Engineer: The target is a TrpR-like protein of the YerC/YecD family, from the Parcubacteria group.

Its sequence is: MTNVSKVKTGSPDYKHASQELTQLISKLNKKTASVFINELFTESEKIMITKRFAAALLFNNNFSTYRTAIALGVSISTAQRIYKQYEAGQFDNLINCLSKKEKNEFVELIQDFILSKASSRARARFFNHALKIR

The starting design, an 88-residue minibinder, is: MLKELYEQAEKVEDGFEKTLALTVLDRIAASLKKEGIDPEEATLRDLYEAAKRQVEYYKKKGLKEAADYLEDVAAVLKKAVEAEEAAQ

A model of the two together, with the target as the first chain:
Amino acid sequence: MTNVSKVKTGSPDYKHASQELTQLISKLNKKTASVFINELFTESEKIMITKRFAAALLFNNNFSTYRTAIALGVSISTAQRIYKQYEAGQFDNLINCLSKKEKNEFVELIQDFILSKASSRARARFFNHALKIR
Amino acid sequence: MLKELYEQAEKVEDGFEKTLALTVLDRIAASLKKEGIDPEEATLRDLYEAAKRQVEYYKKKGLKEAADYLEDVAAVLKKAVEAEEAAQ
């Protein structure tokens, strides 16, 4: 009985194709990288890759799993799984490709998004209670 | 004071309300650090002034809803400052 996963995962053809993809990625510039992402990935895949990368950056800026889940519209369990990967260092090289300024600008973009949603749902209720305004 | 606010915000039950509160506190902390004020030693007045700077930040970016929310937060902080000073 032939094991299909054994044939697929270990094949030299897969390894060669993977190396060719890596070579293509190494040749991209800003314009062609956008084309690459839009042509190779489905909309769903682009969303998930983006959220996964965003979560790693938010954890690097000390966001909790709960805040990250709310900010990115993912489940708590998804955020927890990515956090464990982040804590294990699985994103260290990707994070180090960004300058401190670029990391901060991304976090600020997320903060801007969160706060822009405040008008219909918030009335500074937390701050009134926490500061005991009478 | 800022530490106590973070601790209280973590206890908020509603996920979106908690996220809003924590995000405002992060913006305040960032504003304090930019002014050279240790967030752990910031006074209520320091928090109020930081909130006012964040109102201007969001007005400049054209994000009206964020600016309006931060203005409400600054107003609450102003009242807290006035109450604290009256008690002394």

Where does it sit?

Analyst: On a mostly helical site, where the target's Tyr66, Ile70, Ile114, Leu115, Phe126, Phe127 and Leu131 offer hydrophobic surface alongside polar Arg67, Glu108, Gln111 and Asp112. All structures and binding effects here are inferred by computation, not measured.

Engineer: The binder's Gln8, in helix 1, rests against target Phe126 and Ala130. What does Q8E do?

Analyst: The calculation has no real preference, so the starting design stays. Glu8 keeps only the Phe126 contact. Elsewhere, binder Glu17 and Asp68 form salt bridges with target Arg125 and Arg123, without evident benefit.

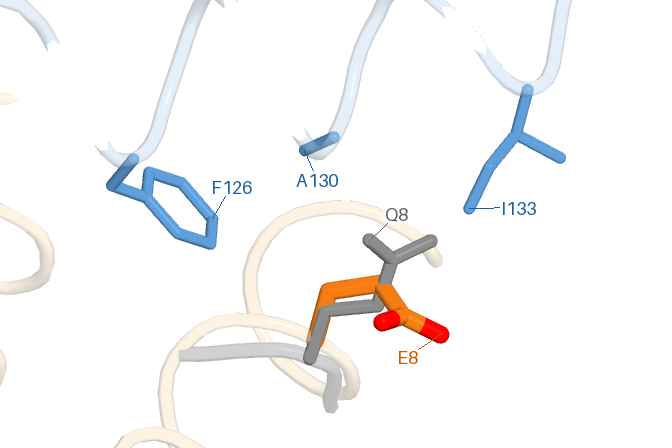
Q8E beside Phe126, Ala130 and Ile133, with the old side chain gray, the new one orange and target residues blue. Only one of the repeated predictions is pictured each time, with dashes for its possible hydrogen bonds; the discussion ignores those that don't recur across predictions.

Engineer: In helix 2, Thr19 lies against the target's Ile70 and Ile114. How about T19V?

Analyst: This mutant is favored by the calculation and becomes the running best. Val19 keeps both isoleucines and adds target Arg67. Exchanging a hydroxyl for a methyl preserves the branched shape and probably suits these nonpolar neighbors better.

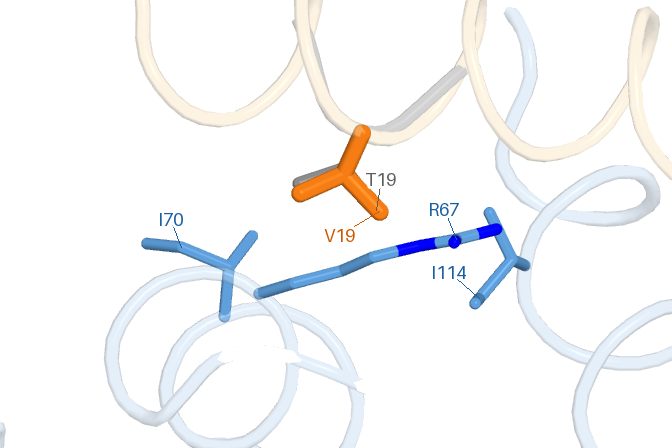
T19V among target Arg67, Ile70 and Ile114.

Engineer: Binder Leu22 touches target Arg67, and Leu63, in a binder loop, touches target Asp112. What of L22W+L63R?

Analyst: It comes out about level and is not kept. Trp22 reaches target Tyr66 as well as Arg67, and Arg63 forms a salt bridge with Asp112. The replacements may each matter little, or they may cancel.

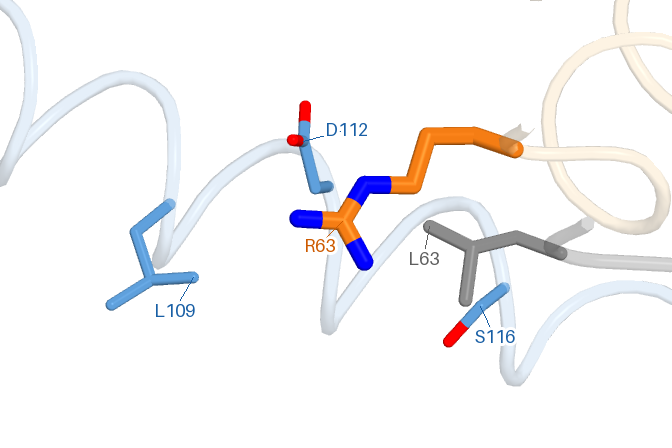
L63R near target Leu109, Asp112 and Ser116.

Engineer: Phe16 in helix 2 leans on target Lys117, and Tyr69 in helix 4 covers target Leu115 and Ala118. How does F16L+Y69D fare?

Analyst: The calculation disfavors it. Leu16 only grazes target Ile70, while Asp69 leaves the hydrophobic patch to pair with target Arg123. That salt bridge may not repay the lost packing, though either replacement could be responsible.

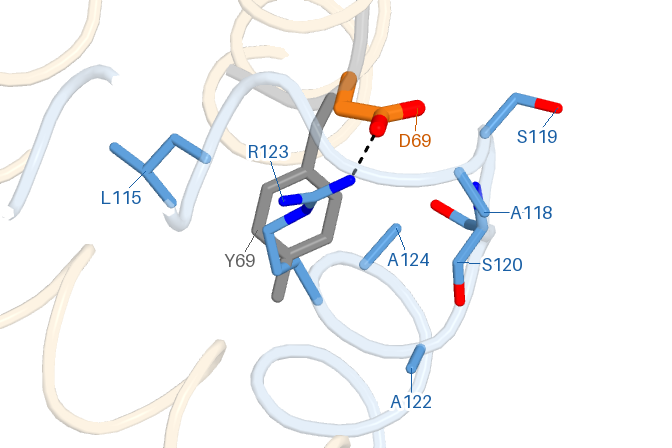
Y69D with target Leu115, Ala118 and Arg123.

Engineer: Binder Leu20 sits among target Ile114, Leu115 and Ala118, and Asp26 forms a salt bridge with target Arg67. And L20F+D26N?

Analyst: That pair is strongly disfavored. Phe20 trades Leu115 for target Lys117, and Asn26 hydrogen-bonds to target Gln111 but loses the salt bridge. A poorly fitting ring, the missing charge or both could explain it.

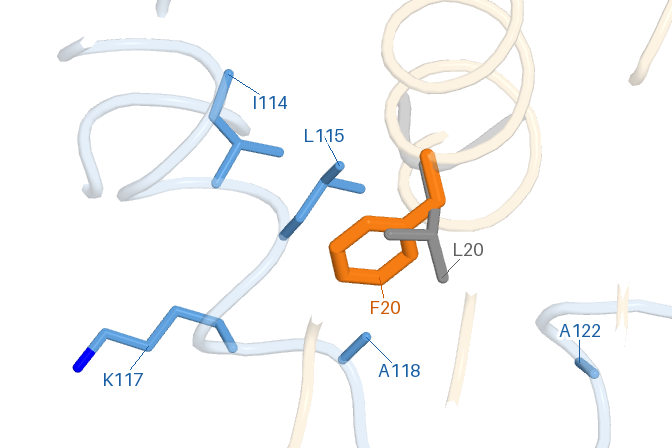
L20F beside target Ile114, Leu115, Lys117 and Ala118.

Engineer: What about F16V+R27S? Binder Phe16 touches target Lys117, while Arg27 pairs with target Glu108 and hydrogen-bonds to Gln111.

Analyst: It is disfavored by the calculation. Neither new side chain keeps a lasting hold on the target, presumably because both are too short to reach their former partners.

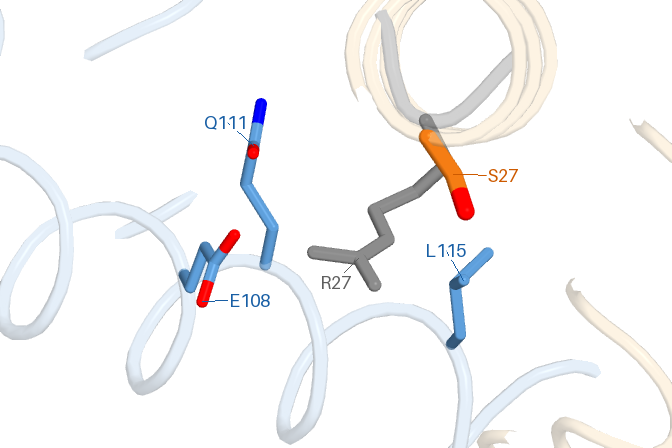
R27S facing target Glu108, Gln111 and Leu115.

Engineer: With Val19 in place, binder Gln8 still meets target Phe126 and Ala130. What does Q8E do here?

Analyst: It is neither favored nor disfavored, and Gln8 stays. Glu8 touches the same residues, suggesting that this packing is indifferent to the charge.

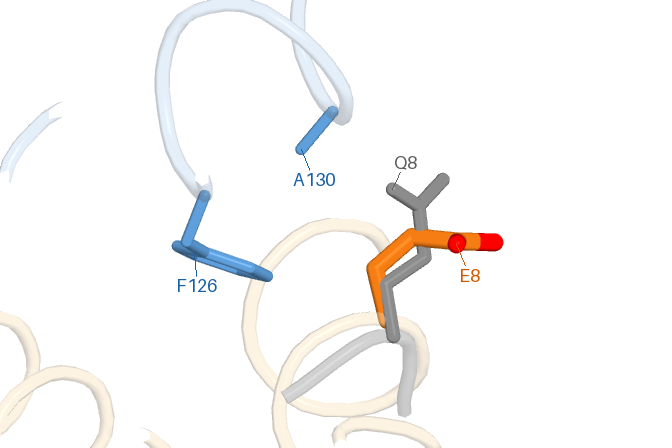
Q8E against target Phe126 and Ala130.

Engineer: Lys79, in helix 4, lies along target Ile133. How is K79R judged?

Analyst: About even with the running best, so it is dropped. Arg79 gives up Ile133 for a hydrogen bond to target Asn128, perhaps a fair exchange.

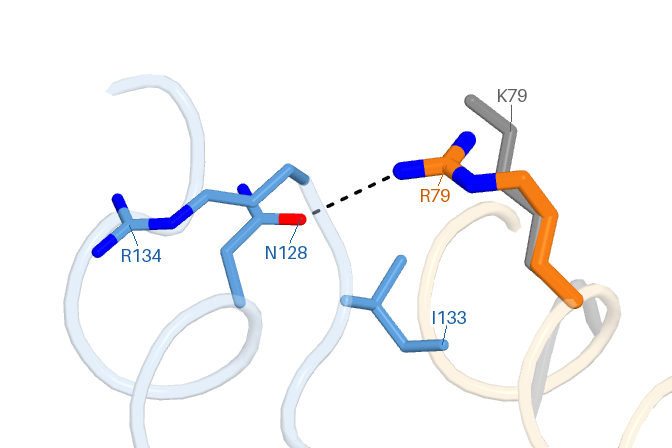
K79R near target Asn128, Ile133 and Arg134.

Engineer: Binder Phe16 rests on target Lys117, and Tyr57 in helix 3 just brushes target Glu108 and Asp112. What comes of F16M+Y57K?

Analyst: The calculation favors it, and both replacements are carried forward. Met16 merely skims target Ile70, but Lys57 forms a salt bridge with Glu108, as does binder Lys61 now. More positive charge facing an acidic patch is a plausible reason, although neither replacement is seen alone.

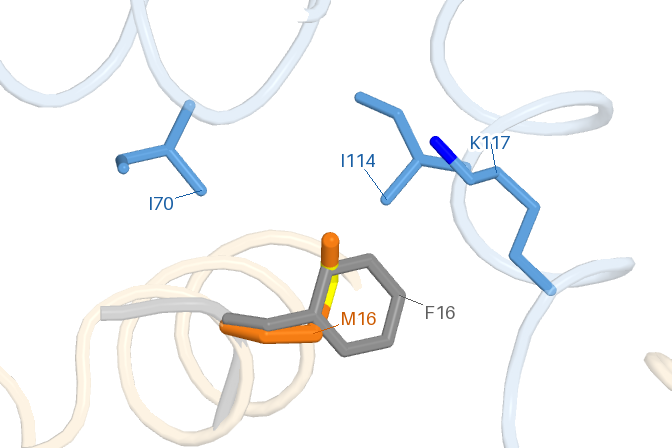
F16M with target Ile70, Ile114 and Lys117.

Engineer: Consider Q8E+K18M. Binder Gln8 contacts target Phe126 and Ala130, and Lys18 in helix 2 contacts target Tyr66.

Analyst: This mutant is favored and takes over as the running best. Glu8 retains Phe126, while Met18 spans target Tyr66 and Arg67. Since Q8E alone changes little in earlier designs, K18M is the likelier cause, perhaps by adding nonpolar packing and removing a positive charge near Arg67.

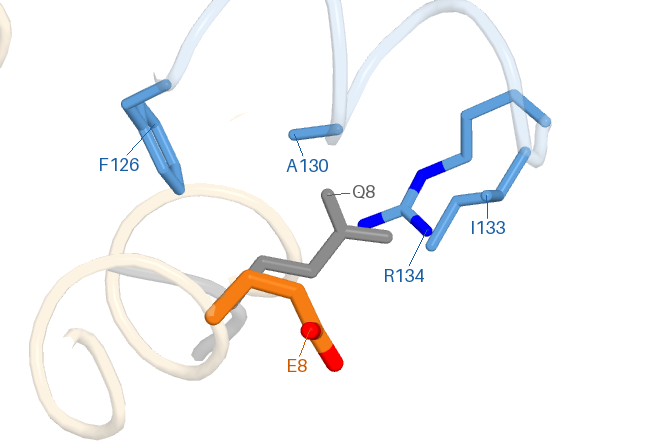
Q8E near target Phe126, Ala130, Ile133 and Arg134.

Engineer: Gly15 in helix 2 hardly reaches target Tyr66 and Ile70, while binder Tyr69 lies over target Leu115, Ala118 and Arg123. What happens with G15L+Y69W?

Analyst: It is heavily disfavored by the calculation. Leu15 settles against Tyr66 and Ile70, but Trp69 exchanges Leu115 for target Ala122, and binder Leu20 loses Leu115 too. The combined bulk may disturb the fit around that leucine.

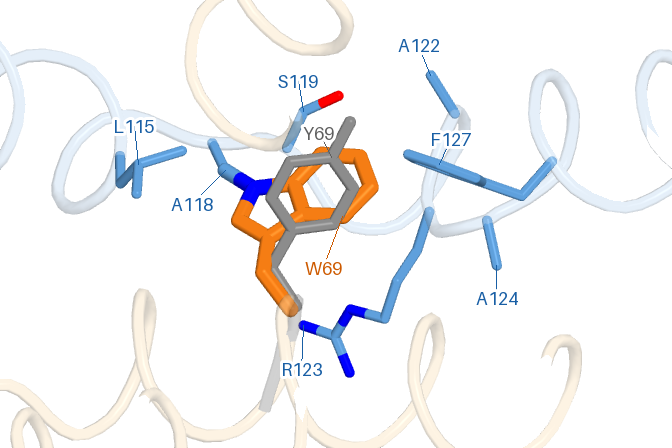
Y69W among target Leu115, Ala118, Ala122 and Arg123.

Engineer: And T23E+L77K? Thr23 in helix 2 touches target Gln111 and Leu115, and Leu77 in helix 4 touches target Leu131.

Analyst: The calculation disfavors it by a wide margin. Glu23 gains contacts, including a salt bridge to target Arg67, and Lys77 lies against target Phe127 and Leu131. Both put charge near hydrophobic surface, where shedding water probably costs more than the new contacts return.

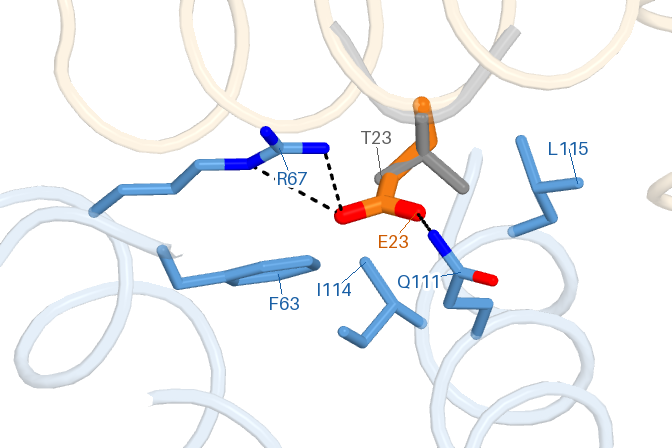
T23E amid target Phe63, Arg67, Gln111, Ile114 and Leu115.

Engineer: Binder Val19 nestles among target Arg67, Ile70, Ala71 and Ile114, and binder Leu63 meets target Asp112. How does V19I+L63V compare?

Analyst: It is disfavored. Ile19 finds no new partner, and Val63 shifts from Asp112 to target Ser116. Isoleucine may crowd a space that valine already fills, or the loop change may be the cost.

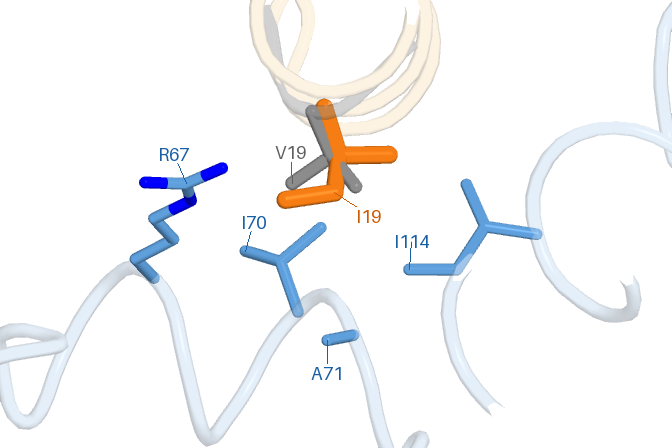
V19I among target Arg67, Ile70, Ala71 and Ile114.

Engineer: What about L22W alone, where the binder's leucine rests on target Arg67?

Analyst: The calculation disfavors this replacement. Trp22 touches only Arg67, and binder Asp26 loses its hydrogen bond to target Gln111. The ring seems to offer no advantage, and the earlier level result may reflect the accompanying L63R or the different surrounding sequence.

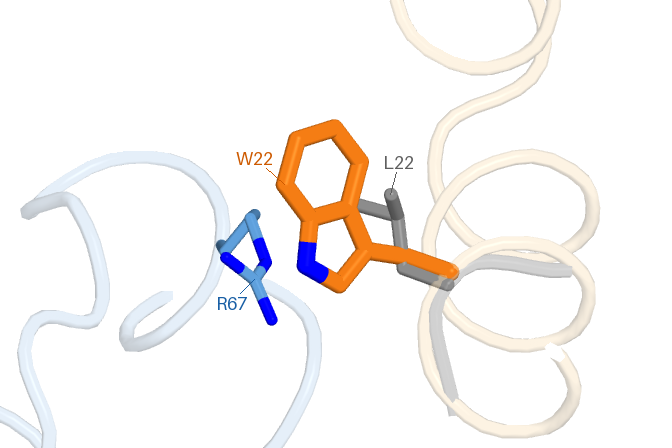
L22W against target Arg67.

Engineer: Glu17 in helix 2 pairs with target Arg125 and hydrogen-bonds to the backbone of Phe126, while binder Leu22 touches target Arg67. What does E17Y+L22I give?

Analyst: A disfavored mutant. Ile22 still meets Arg67, though binder Met18 no longer does, and Tyr17 finds no stable partner. Losing the glutamate's polar links is a reasonable explanation, but isoleucine may contribute.

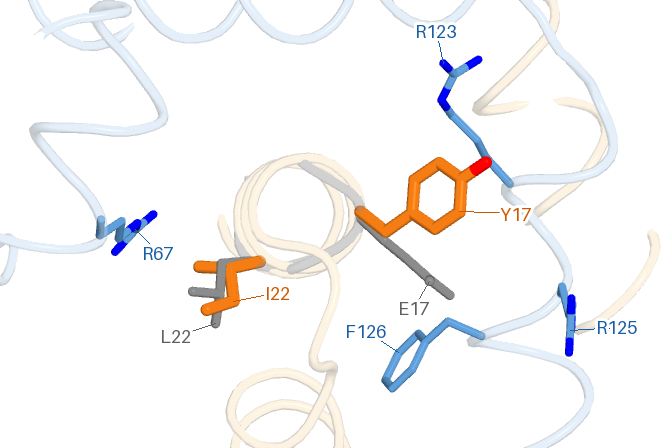
E17Y+L22I with target Arg67, Arg123, Arg125 and Phe126.

Engineer: Binder Gly15 is scarcely in contact with target Tyr66 and Ile70, and Asp68 in helix 4 has a salt bridge to target Arg123. How about G15L+D68W?

Analyst: This is disfavored by the calculation. Leu15 reaches Ile70, Trp68 only brushes Arg123, and binder Met18 loses target Tyr66 and Arg67. Met18 loses Arg67 in both G15L mutants, so leucine may displace it, though the broken salt bridge could matter as much.

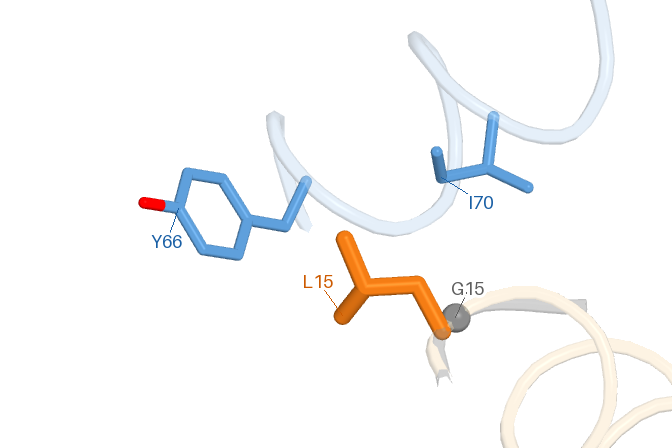
G15L beside target Tyr66 and Ile70.

Engineer: Binder Glu8 touches target Phe126, and Glu65 in helix 4 touches target Ser116. Where does E8Q+E65Q land?

Analyst: Roughly level, leaving the running best unchanged. Gln8 regains target Ala130 and Gln65 keeps Ser116, so neither charge appears important.

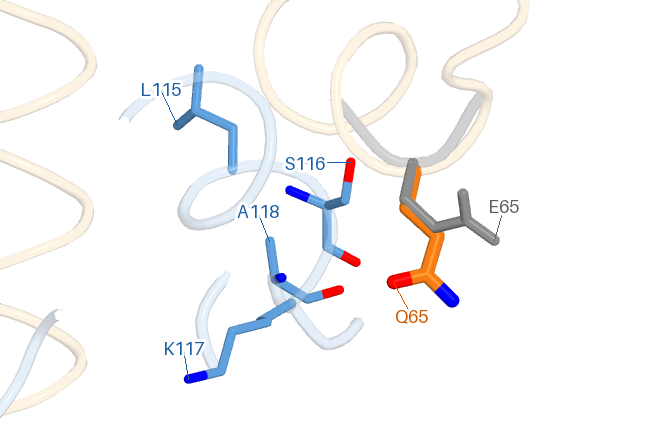
E65Q near target Leu115, Ser116, Lys117 and Ala118.

Engineer: Leu5 in helix 1 contacts target Leu131, and binder Arg27 holds target Glu108 and Gln111. What of L5F+R27Y?

Analyst: The calculation disfavors the pair. Phe5 spreads onto more of the target, including Phe126 and Phe127, while Tyr27 hydrogen-bonds to target Asp112 and the Gln111 backbone but loses Glu108. Both mutants lacking Arg27 fall behind, which suggests its salt bridge matters, though each carries another replacement.

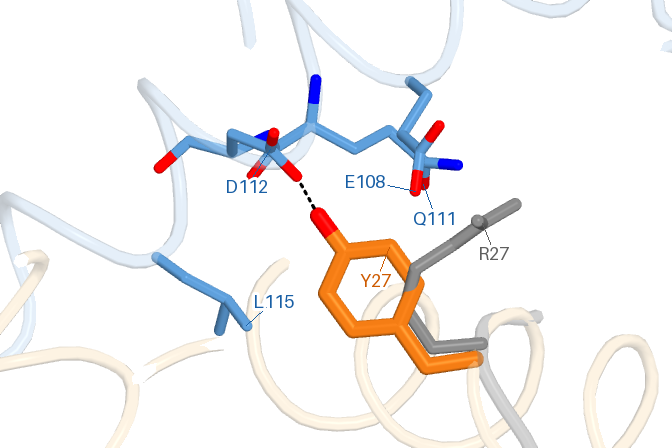
R27Y facing target Glu108, Gln111, Asp112 and Leu115.

Engineer: Which design is best overall?

Analyst: The one carrying Q8E+F16M+K18M+T19V+Y57K. It is strongly favored over the start, and its interface is predicted with confidence.

Its sequence is: MLKELYEEAEKVEDGMEMVLALTVLDRIAASLKKEGIDPEEATLRDLYEAAKRQVEKYKKKGLKEAADYLEDVAAVLKKAVEAEEAAQ

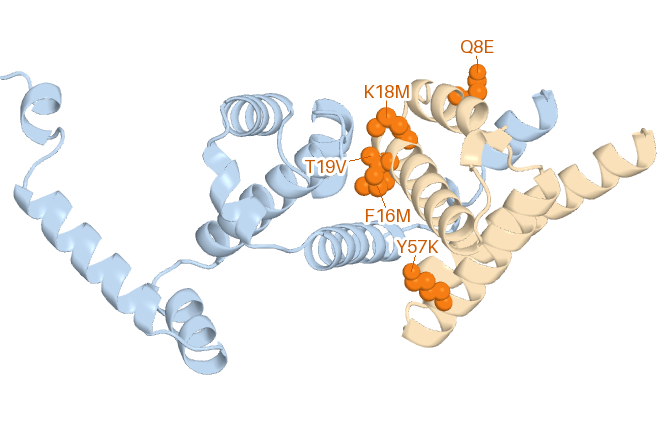
The final complex, with the target pale blue, the binder pale orange and side chains that differ from the start as orange spheres.

Engineer: So what does this target want from a binder?

Analyst: The predictions favor a closely fitting, largely nonpolar helix 2. That means compact Val19 against target Ile70 and Ile114, flexible Met18 across target Tyr66 and Arg67, and Leu20 on target Leu115, joined there by Tyr69 from helix 4. Binder Val24, Leu25, Val73 and Leu77 cover the target's Phe127 and Leu131 patch.

Around that packing, they favor complementary charges. Binder Arg27, Lys57 and Lys61 face the target's acidic Glu108 and Asp112 patch, while binder Glu17, Asp26 and Asp68 meet target Arg125, Arg67 and Arg123, respectively. Binder positions 8, 65 and 79 tolerate conservative replacements.

The predictions argue against extra bulk at binder positions 15, 20, 22 and 69, charges at 23 and 77, and giving up established salt bridges. Most of those warnings come from paired replacements, so individual blame is uncertain. Added contacts alone do not improve predicted binding, which appears to depend on side chains that match their surroundings in size and polarity.